# A two-helix minibinder for the Bacteroidales C4-dicarboxylate ABC transporter

Target, C4-dicarboxylate ABC transporter (Bacteroidales): MPARVKVADILKPIDEVKTQAYFGRHLHTLGLIKWILSQIGPADVWVSSYSTSEEFLRGFRLMRDSGSISSAKMLLDVKASKKTVHLWRLMSACFDDVYLGENHSKVTLFRNVQHVVSVVTSQNQTYGSRDESTIITTEPQVFADLFNGYTSHCDNQSLRINGNYSGVTQQSARAGREPDSDLGDVRSFGY

Starting binder, 64 residues: MTDEELEDFLADPFSEDFAIAVEMYEEAERRGDEEGEERAIEFYEDALERYLYPFLRLKRRRNR

Computed backbone of the complex, before any changes:
């Protein structure tokens, strides 16, 4: 069996170069996220993709649960219909908000008090075997431009579905009228 | 009704229908009903068509 390629064998540390790129099939989005967070510490994360997977979401959730990801938002394409419904419970455990829009971007943005990092890739949140291209940069202007575009899309061109990870207080606002009353309107079909 | 109020009005019914679609899917999955799973996805897609398009039209008008 071929040896597993490590991200550190492909990429230089974030503090050594401002911008680097990879073209190939051995750099996967989940592993890249984990590798970046290991260098910058806990961060807020914004992800977008055309498609997602259970494998990506399980790994992402572990990073949320461990505190490596301080807050998270997802922008997912509306045509990922089966994945959106099928994986919703797992997605809602990963993200504070999920946005559904006409989106073909595949970016991951990281921010904490000391760092910004931007990832632009051809790769979805899936574990594919094709060559993909990825750019990783710490340039502040690139982060600002991508972040502004991402948030504008979420605010203006997407429907928002609140996740459960930090939505506990929002859940109570709708569901807390009576012991059974979180089921007291049309939304009560077995939830 | 303002455009913001209309956008909120459209988003609430979508969230309701999305929750229904998720429950339909999970129930069908529990009983191994692949046709039921497909019906749940179709219900979700119908909800997208009913609510997403009007929402996007309102947003595009405001962005012009």
């Amino acid at each position: 069996m071929p040896a597993r390629v490590k991200v550190a064998d492909i990429l230089k540390p974030i503090d050594e170069v401002k911008t680097q790129a990879y073209f190939g099939r051995h750099l996967h989005t989940l592993g890249l996220i984990k590798w970046i967070l290991s260098q910058i510490g806990p961060a807020d994360v914004w992800v977008s993709s055309y498609s997602t997977s259970e494998e990506f979401l399980r790994g992402f959730r572990l990073m949320r649960d461990s505190g490596s990801i301080s807050s998270a938002k997802m922008l997912l394409d509306v045509k990922a219909s089966k994945k959106t419904v099928h994986l919703w419970r797992l997605m809602s455990a990963c993200f504070d908000d999920v946005y559904l829009g006409e989106n073909h971007s595949k970016v991951t943005l990281f921010r904490n008090v000391q760092h910004v990092v931007s990832v632009v890739t051809s790769q979805n949140q899936t574990y594919g075997s094709r060559d993909e291209s990825t750019i990783i940069t710490t340039e502040p202007q690139v982060f600002a431009d991508l972040f502004n575009g991402y948030t504008s899309h979420c605010d203006n061109q997407s429907l928002r579905i609140n996740g459960n990870y930090s939505g506990v207080t929002q859940q109570s606002a709708r569901a807390g009228r009576e012991p059974d009353s979180d089921l007291g309107d049309v939304r009560s079909f077995g939830y | 009704m303002t455009d913001e109020e209309l956008e909120d009005f459209l988003a609430d019914p979508f969230s309701e229908d999305f929750a229904i679609a998720v429950e339909m899917y999970e129930e069908a999955e529990r009983r191994g009903d692949e046709e039921g799973e497909e019906r749940a996805i179709e219900f979700y897609e119908d909800a997208l068509e009913r609510y997403l398009y009007p929402f996007l039209r309102l947003k595009r008008r405001r962005n012009r």

Structures and outcomes alike are computed, not measured: a structure prediction model's rating of the interface stands in for the effect of each mutation.

## 1. K59Q

Problem: The starting binder is the first incumbent. Its K59, late in helix 2, hydrogen-bonds to the backbone of the target's D155 and rests against the target's N156. The mutation K59Q swaps this charged side chain for a neutral, polar one. Should I expect K59Q to boost binding?

Solution: No, expect no real change in predicted binding, so the incumbent stays. The modelled pose shifts and Q59 has no steady contact with the target. Nearby, the binder's L56 picks up the target's E102 while F55 loses L159. The lysine's hydrogen bond is probably not essential, since the prediction holds level without it.

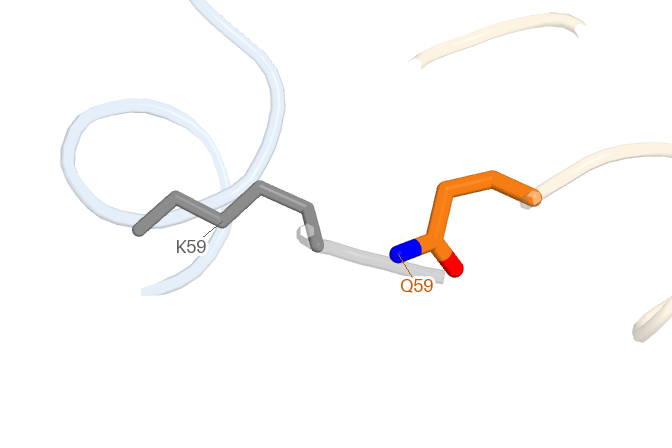
Close-up of K59Q, with the old binder laid onto the new pose; the old side chain is gray and the new one orange, and no target residue (blue) is close enough to be drawn. Only one of the repeated predictions is pictured each time, with dashes for its possible hydrogen bonds; some don't hold up in repeat predictions, and the text doesn't count them.

## 2. I20F

Problem: I20 lies midway along the binder's helix 1 and makes no steady contact with the target. The mutation I20F puts a larger, aromatic side chain there. Evaluate how it affects this binder compared with the incumbent.

Solution: It probably matches the incumbent, which is kept. The pose moves somewhat, but F20 finds no steady target contact either. A bigger hydrophobic group likely adds little where it has no target surface to cover.

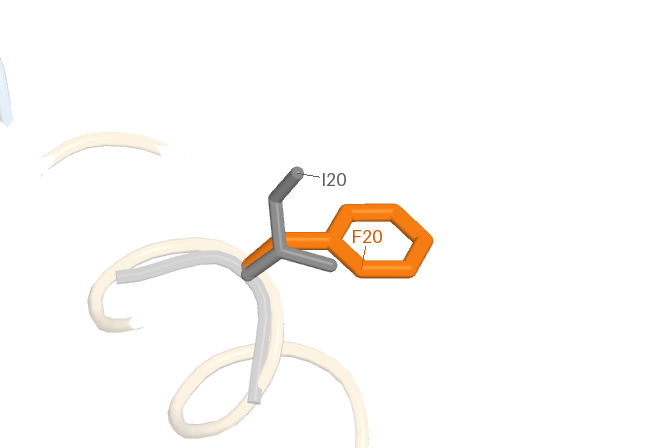
Close-up of I20F, with the old binder laid onto the new pose; no target residue is close enough to be drawn.

## 3. F14L

Problem: F14, near the start of helix 1, sits among three hydrophobic target residues: L100, L159 and I161. The mutation F14L keeps the position hydrophobic but removes the aromatic ring. Does F14L weaken binding?

Solution: Yes, the prediction is for weaker binding, and the incumbent stays. The variant's modelled pose is too uncertain to say what L14 touches. The likely reason is that leucine is smaller than phenylalanine and has no ring to spread over those three target residues.

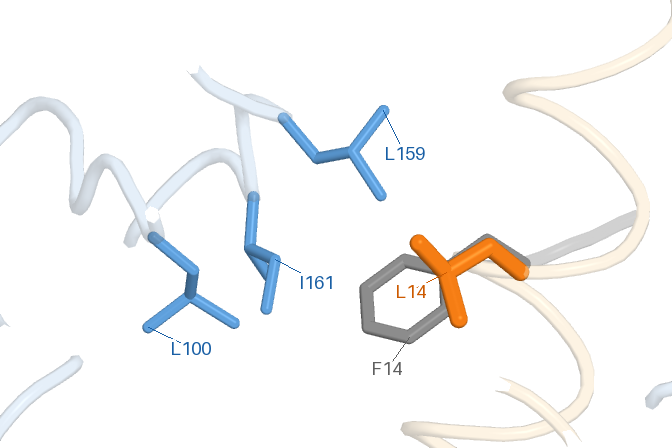
Close-up of F14L, with the variant laid onto the earlier design's pose, beside the target's L100, L159 and I161.

## 4. L56I + K59I

Problem: Two mutations in helix 2 arrive together. L56 packs against the target's Q157, and K59 makes the hydrogen bond to the backbone of D155 and the contact with N156 described in step 1. L56I + K59I makes both positions isoleucine. Could you let me know whether this pair tends to improve or spoil binding to the target?

Solution: It tends to spoil it, by prediction, so neither mutation is carried forward. No reliable contacts can be read for I56 or I59. Losing the lysine's hydrogen bond is a poor explanation by itself, because K59Q loses it too and holds level. Whether I56, I59 or the combination does the harm remains open.

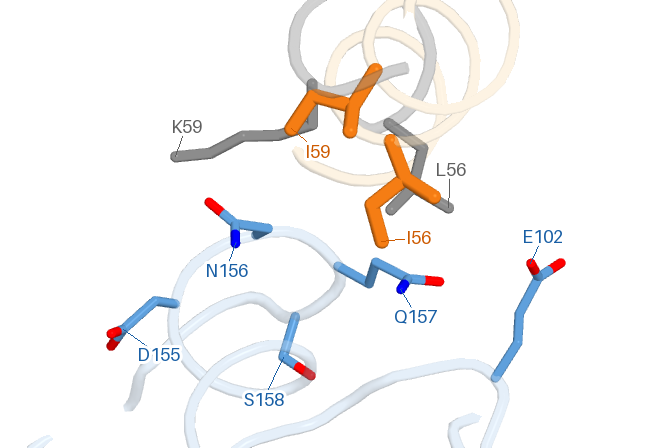
Close-up of L56I + K59I, with the variant laid onto the earlier design's pose, near the target's E102, D155, N156, Q157 and S158.

## 5. P13N

Problem: P13 is in the first part of helix 1, right beside F14, and has no steady contact with the target. The mutation P13N replaces a rigid residue with a polar, more flexible one. Should I expect P13N to boost binding?

Solution: Yes, a large boost is predicted, and the binder with N13 becomes the incumbent. Yet N13 itself shows no steady target contact in this model. The pose shifts, the binder's L52 gains the target's L100, and E45 gives up its hydrogen bond to S81. These small exchanges don't account for so large a gain. Proline constrains the backbone, so its removal may let helix 1 settle better, but that is only an inference.

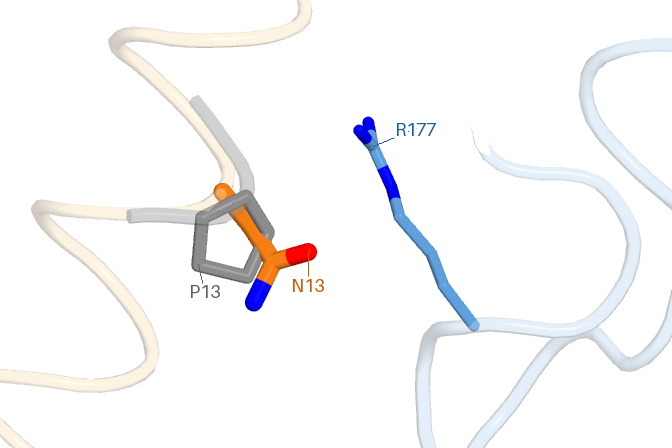
Close-up of P13N, with the old binder laid onto the new pose, near the target's R177.

## 6. Y44F + L56M

Problem: Two helix 2 positions change at once. In the incumbent, Y44 packs on the target's S81, T84 and V85, and L56 packs on S158. Y44F removes a hydroxyl group but keeps the ring; L56M trades a branched side chain for a longer, flexible one. Evaluate how Y44F + L56M affects this binder compared with the incumbent.

Solution: It probably outperforms the incumbent by a plain margin, and both mutations are carried forward. F44 keeps all three contacts and adds the target's L100. M56 now reaches V78, G101 and E102, and the binder's E45 regains its hydrogen bond to S81. A less polar ring plausibly suits a spot beside a leucine, but since the mutations came together, neither can claim the gain.

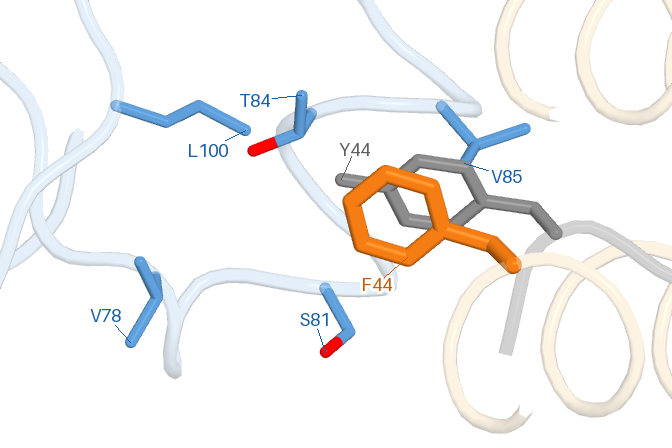
Close-up of Y44F, with the target's V78, S81, T84, V85 and L100.

## 7. I41V

Problem: I41, near the start of helix 2, packs on the target's K82 and V85. The mutation I41V shortens this hydrophobic side chain by one carbon. Does I41V weaken binding?

Solution: No, predicted binding looks unaffected, and the incumbent keeps I41. V41 still packs on K82 but no longer reaches V85. Valine is only slightly smaller and just as hydrophobic, which may be why so little changes.

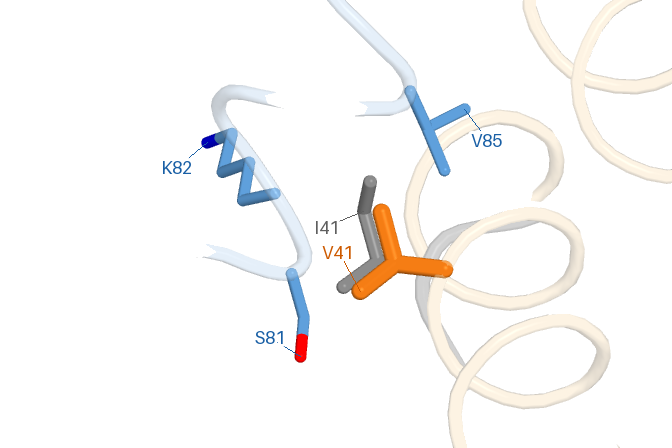
Close-up of I41V, with the target's S81, K82 and V85.

## 8. E16R + L52F

Problem: This step changes both helices. E16 in helix 1 forms a salt bridge with the target's R177, and L52 in helix 2 packs on L100 and L159. E16R reverses a charge, while L52F brings in a bulkier aromatic side chain. I'd like to know whether E16R + L52F tends to improve or spoil binding to the target.

Solution: It tends to spoil it, according to the prediction, and the incumbent stands. R16 has no steady target contact. F52 keeps L100 and L159 and adds V78, but the pose shifts: the binder's F44 loses T84 and L100, and D17 loses its salt bridge with R177. F14 gains I161 and M56 gains Q157, evidently without making up the difference. The larger ring may disturb its neighbors, though this pair alone cannot separate that from the charge reversal.

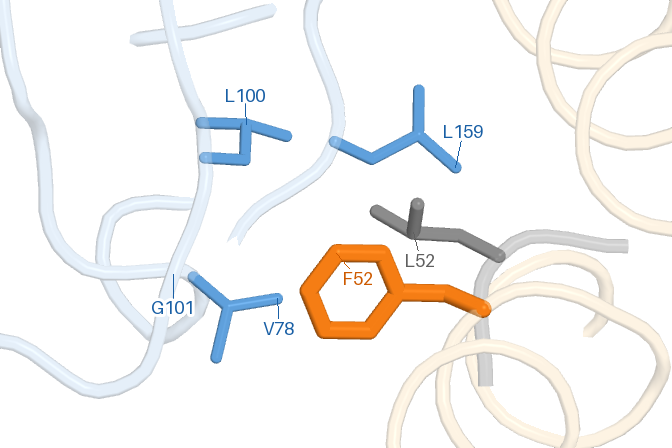
Close-up of L52F, with the target's V78, L100, G101 and L159.

## 9. E16R

Problem: Here the charge reversal is tried alone. The incumbent's E16 forms its salt bridge with the target's R177, and E16R would place a positive side chain near that positive residue. Should I expect E16R to boost binding?

Solution: No, expect no change of note in the prediction; the incumbent keeps E16. The pose shifts and R16 makes no steady target contact, so the salt bridge is gone at little apparent cost. R16 may simply turn away from the like charge. Set against step 8, this points to L52F, or its combination with E16R, as the likelier source of that decline.

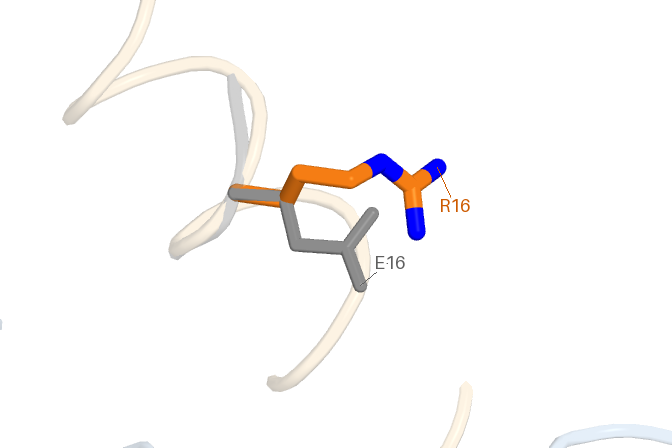
Close-up of E16R, with the old binder laid onto the new pose; no target residue is close enough to be drawn.

## 10. S15L

Problem: S15, next to F14 in helix 1, hydrogen-bonds to the target's Y165 and packs against it. The mutation S15L gives up a small polar side chain for a larger hydrophobic one. Evaluate how S15L affects this binder compared with the incumbent.

Solution: It probably outperforms the incumbent, and L15 is carried forward. L15 packs on the target's L159, I161, N164 and Y165, a wider footprint than the serine's. As the pose shifts, the binder's E7 gains a hydrogen bond to Y165 and packs on it, D8 reaches S166, and N63 loses a hydrogen bond to the backbone of N156. The likely reason is that leucine covers more of the hydrophobic surface offered by L159 and I161.

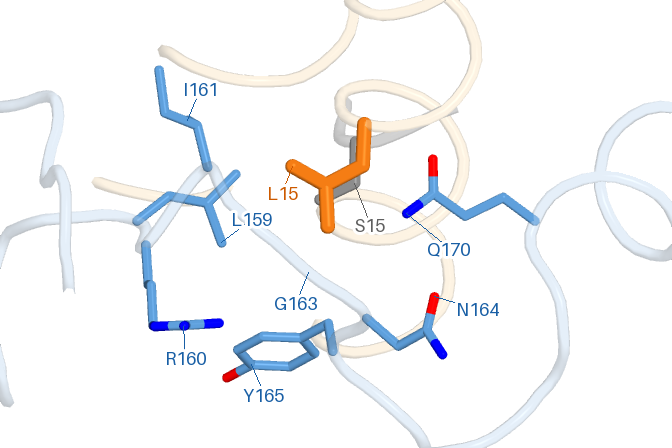
Close-up of S15L, with the target's L159, R160, I161, G163, N164, Y165 and Q170.

## 11. F43Y

Problem: F43, in the first half of helix 2, packs against the target's R187. The mutation F43Y keeps the aromatic ring and adds a hydroxyl group. Does F43Y weaken binding?

Solution: No, predicted binding looks much the same, and F43 stays in the incumbent. Y43 loses the contact with R187 and finds no steady replacement. That single contact with a charged residue probably contributes little here.

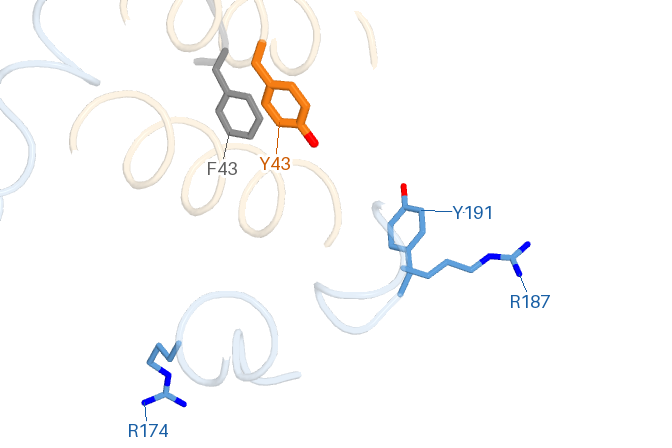
Close-up of F43Y, with the target's R174, R187 and Y191.

## 12. D12N

Problem: D12, early in helix 1, hydrogen-bonds to the target's S166, both to its backbone and to its side chain. The mutation D12N removes the negative charge at nearly the same size. Does D12N tend to improve or spoil binding to the target?

Solution: It seems to do neither in the prediction, so the incumbent keeps D12. N12 drops the hydrogen bonds to S166 and packs on the target's V168 instead. Elsewhere, the binder's D8 loses S166 and D17 loses its salt bridge with R187. The contacts alone would suggest a loss, and they don't explain why the ranking holds.

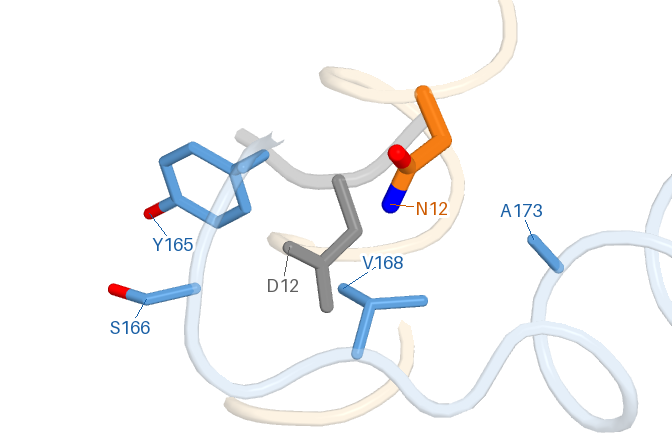
Close-up of D12N, with the target's Y165, S166, V168 and A173.

## 13. M24D + K59Y

Problem: M24, in the later part of helix 1, packs on the target's Y191. K59 in helix 2 again hydrogen-bonds to the backbone of D155 and packs on N156. M24D puts a negative charge in place of a hydrophobic side chain, and K59Y puts an aromatic ring in place of a positive one. Should I expect M24D + K59Y to boost binding?

Solution: No, expect a decline in predicted binding; the incumbent stays. D24 touches nothing steadily on the target, while Y59 packs on N156 and Q157. The pose shifts, and the binder's E7 and D8 lose their contacts with Y165 and S166. A charged aspartate is a poor substitute for methionine beside an aromatic residue, which may contribute, but the pair doesn't show which mutation is responsible.

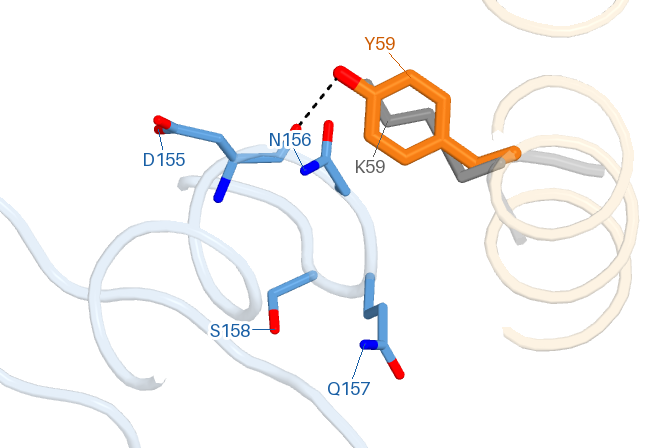
Close-up of K59Y, with the old binder laid onto the new pose, near the target's D155, N156, Q157 and S158.

## 14. D17W + M24I

Problem: Both changes are in helix 1. D17 forms salt bridges with the target's R174 and R187, and M24 packs on Y191. D17W exchanges a negative charge for a large aromatic group, and M24I keeps position 24 hydrophobic with a shorter, branched side chain. Evaluate how D17W + M24I affects this binder compared with the incumbent.

Solution: It probably matches the incumbent, which is retained. Neither W17 nor I24 has a steady target contact, and the binder's I20 and F43 lose Y191 and R187. The unchanged ranking is not explained by these losses; opposing effects of the two mutations could be hidden in it. It does suggest that losing M24's contact with Y191 is not enough to explain step 13.

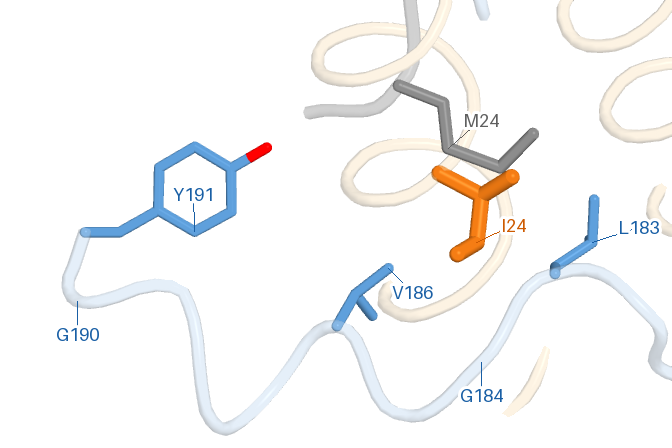
Close-up of M24I, with the target's L183, G184, V186, G190 and Y191.

## 15. L52T

Problem: L52, in the middle of helix 2, packs on the target's L100 and L159. The mutation L52T makes this side chain smaller and partly polar. Does L52T weaken binding?

Solution: Yes, the prediction says it does, so L52 remains in the incumbent. T52 still touches L159 but loses L100. The pose shifts, and the contacts of the binder's E7 and D8 with Y165 and S166 disappear. Threonine likely offers too little hydrophobic surface between two target leucines.

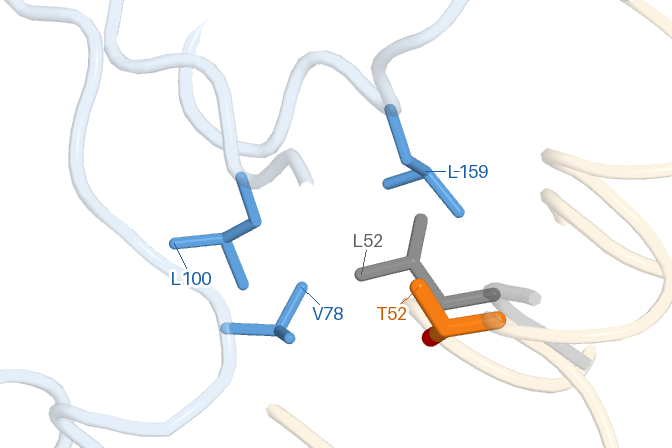
Close-up of L52T, with the target's V78, L100 and L159.

## 16. F44N

Problem: The incumbent's F44, in helix 2, packs on the target's S81, T84, V85 and L100. The mutation F44N replaces the ring with a small polar side chain. Would F44N improve or spoil binding to the target?

Solution: It tends to spoil it, as modelled, and F44 stays. N44 retains only V85. With the shifted pose, the binder's F18 gains V85, L52 gains V78 and R60 packs on E102, but E7 and D8 again lose Y165 and S166. Asparagine probably cannot replace the broad hydrophobic cover of an aromatic ring.

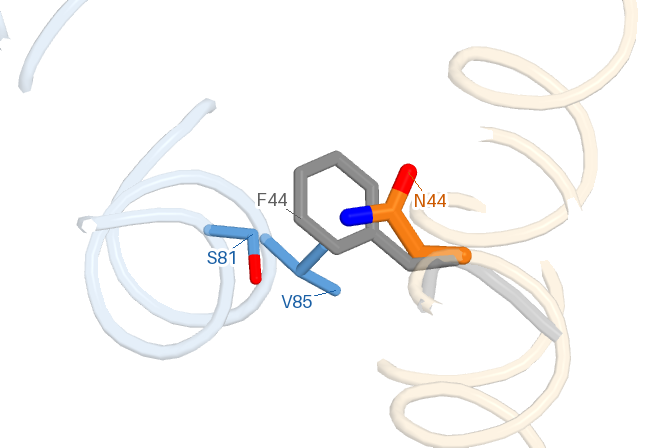
Close-up of F44N, with the old binder laid onto the new pose, near the target's S81 and V85.

## 17. F14I

Problem: F14 returns to question, now packing on the target's L100 and L159. The mutation F14I again keeps the position hydrophobic without a ring, this time with a side chain branched close to the backbone. Should I expect F14I to boost binding?

Solution: No, expect a steep decline in predicted binding; the incumbent keeps F14. I14 holds L159 but loses L100. The binder's D12, E16 and F18 gain contacts with Y165, R177 and V85, while E7 and A11 lose Y165. As with F14L, the smaller, non-aromatic side chain probably leaves this hydrophobic patch poorly covered.

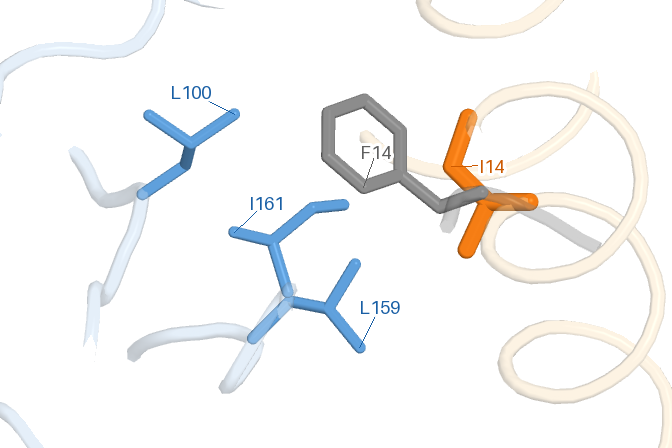
Close-up of F14I, with the target's L100, L159 and I161.

## 18. E45D

Problem: E45, in helix 2 beside F44, hydrogen-bonds to the target's S81 and packs against it. The mutation E45D keeps the negative charge on a shorter side chain. Evaluate how E45D affects this binder compared with the incumbent.

Solution: It probably matches the incumbent, so E45 is kept. D45 preserves the hydrogen bond to S81 but not the packing. Elsewhere, the binder's D8 gains Y165, I20 loses Y191 and Y25 loses a hydrogen bond to H86. Retaining the acidic group likely preserves what matters most here.

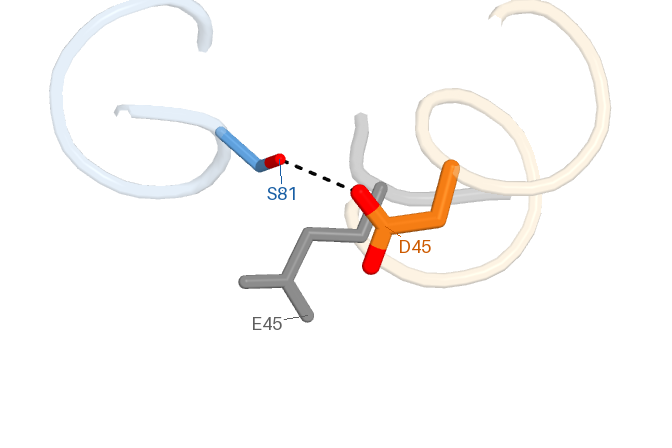
Close-up of E45D, with the target's S81.

## The design that remains

The last incumbent is the overall best. It carries P13N, Y44F, L56M and S15L, and its predicted binding is far stronger than the starting binder's. Whether it binds in reality is unknown.

Final binder: MTDEELEDFLADNFLEDFAIAVEMYEEAERRGDEEGEERAIEFFEDALERYLYPFMRLKRRRNR

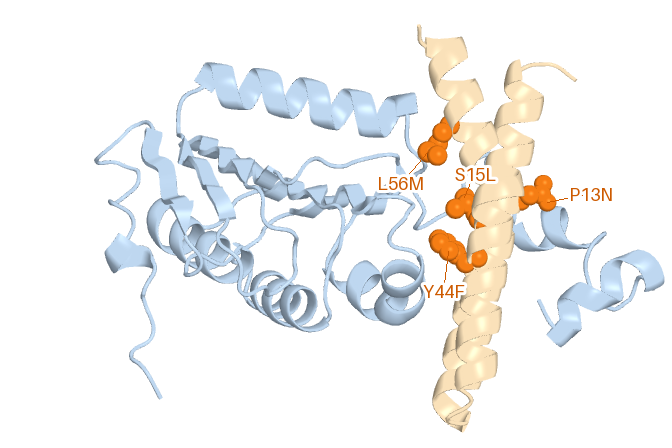
The whole final complex, with the target pale blue, the binder pale orange, and the side chains that differ from the start shown as orange spheres.

## What this target wants from a binder

The predictions favor a hydrophobic core built from both binder helices around the target's L100, L159 and I161. Position 14 wants phenylalanine: leucine and isoleucine both fall short. Position 15 favors leucine over serine. Position 52 favors leucine; threonine does worse, and phenylalanine does worse when paired with a mutation that is neutral alone. Position 44 wants an aromatic ring, with asparagine a poor choice. Phenylalanine there looks at least as suitable as tyrosine, though it arrived together with L56M, so the credit stays shared.

Position 13 teaches a different lesson. Replacing proline brings a large predicted gain that direct contacts don't explain, so a residue's effect on its own helix may deserve as much attention as what it touches.

Around this core, the target offers positive residues such as R89, R174, R177 and R187, and the final binder meets them with E16, D17 and E26. Acidic side chains are sensible partners, but no single salt bridge is shown to be essential: E16R is neutral, and so is D17W alongside M24I. Positions 12, 41, 43 and 45 also tolerate the modest changes tried. Position 59 accepts glutamine, while isoleucine and tyrosine appear only in pairs that decline, so their own effects are unresolved.

What the predictions advise against is shrinking or adding polarity to the side chains that cover the central leucines. They favor securing that core first and treating the charged rim as the place for variation.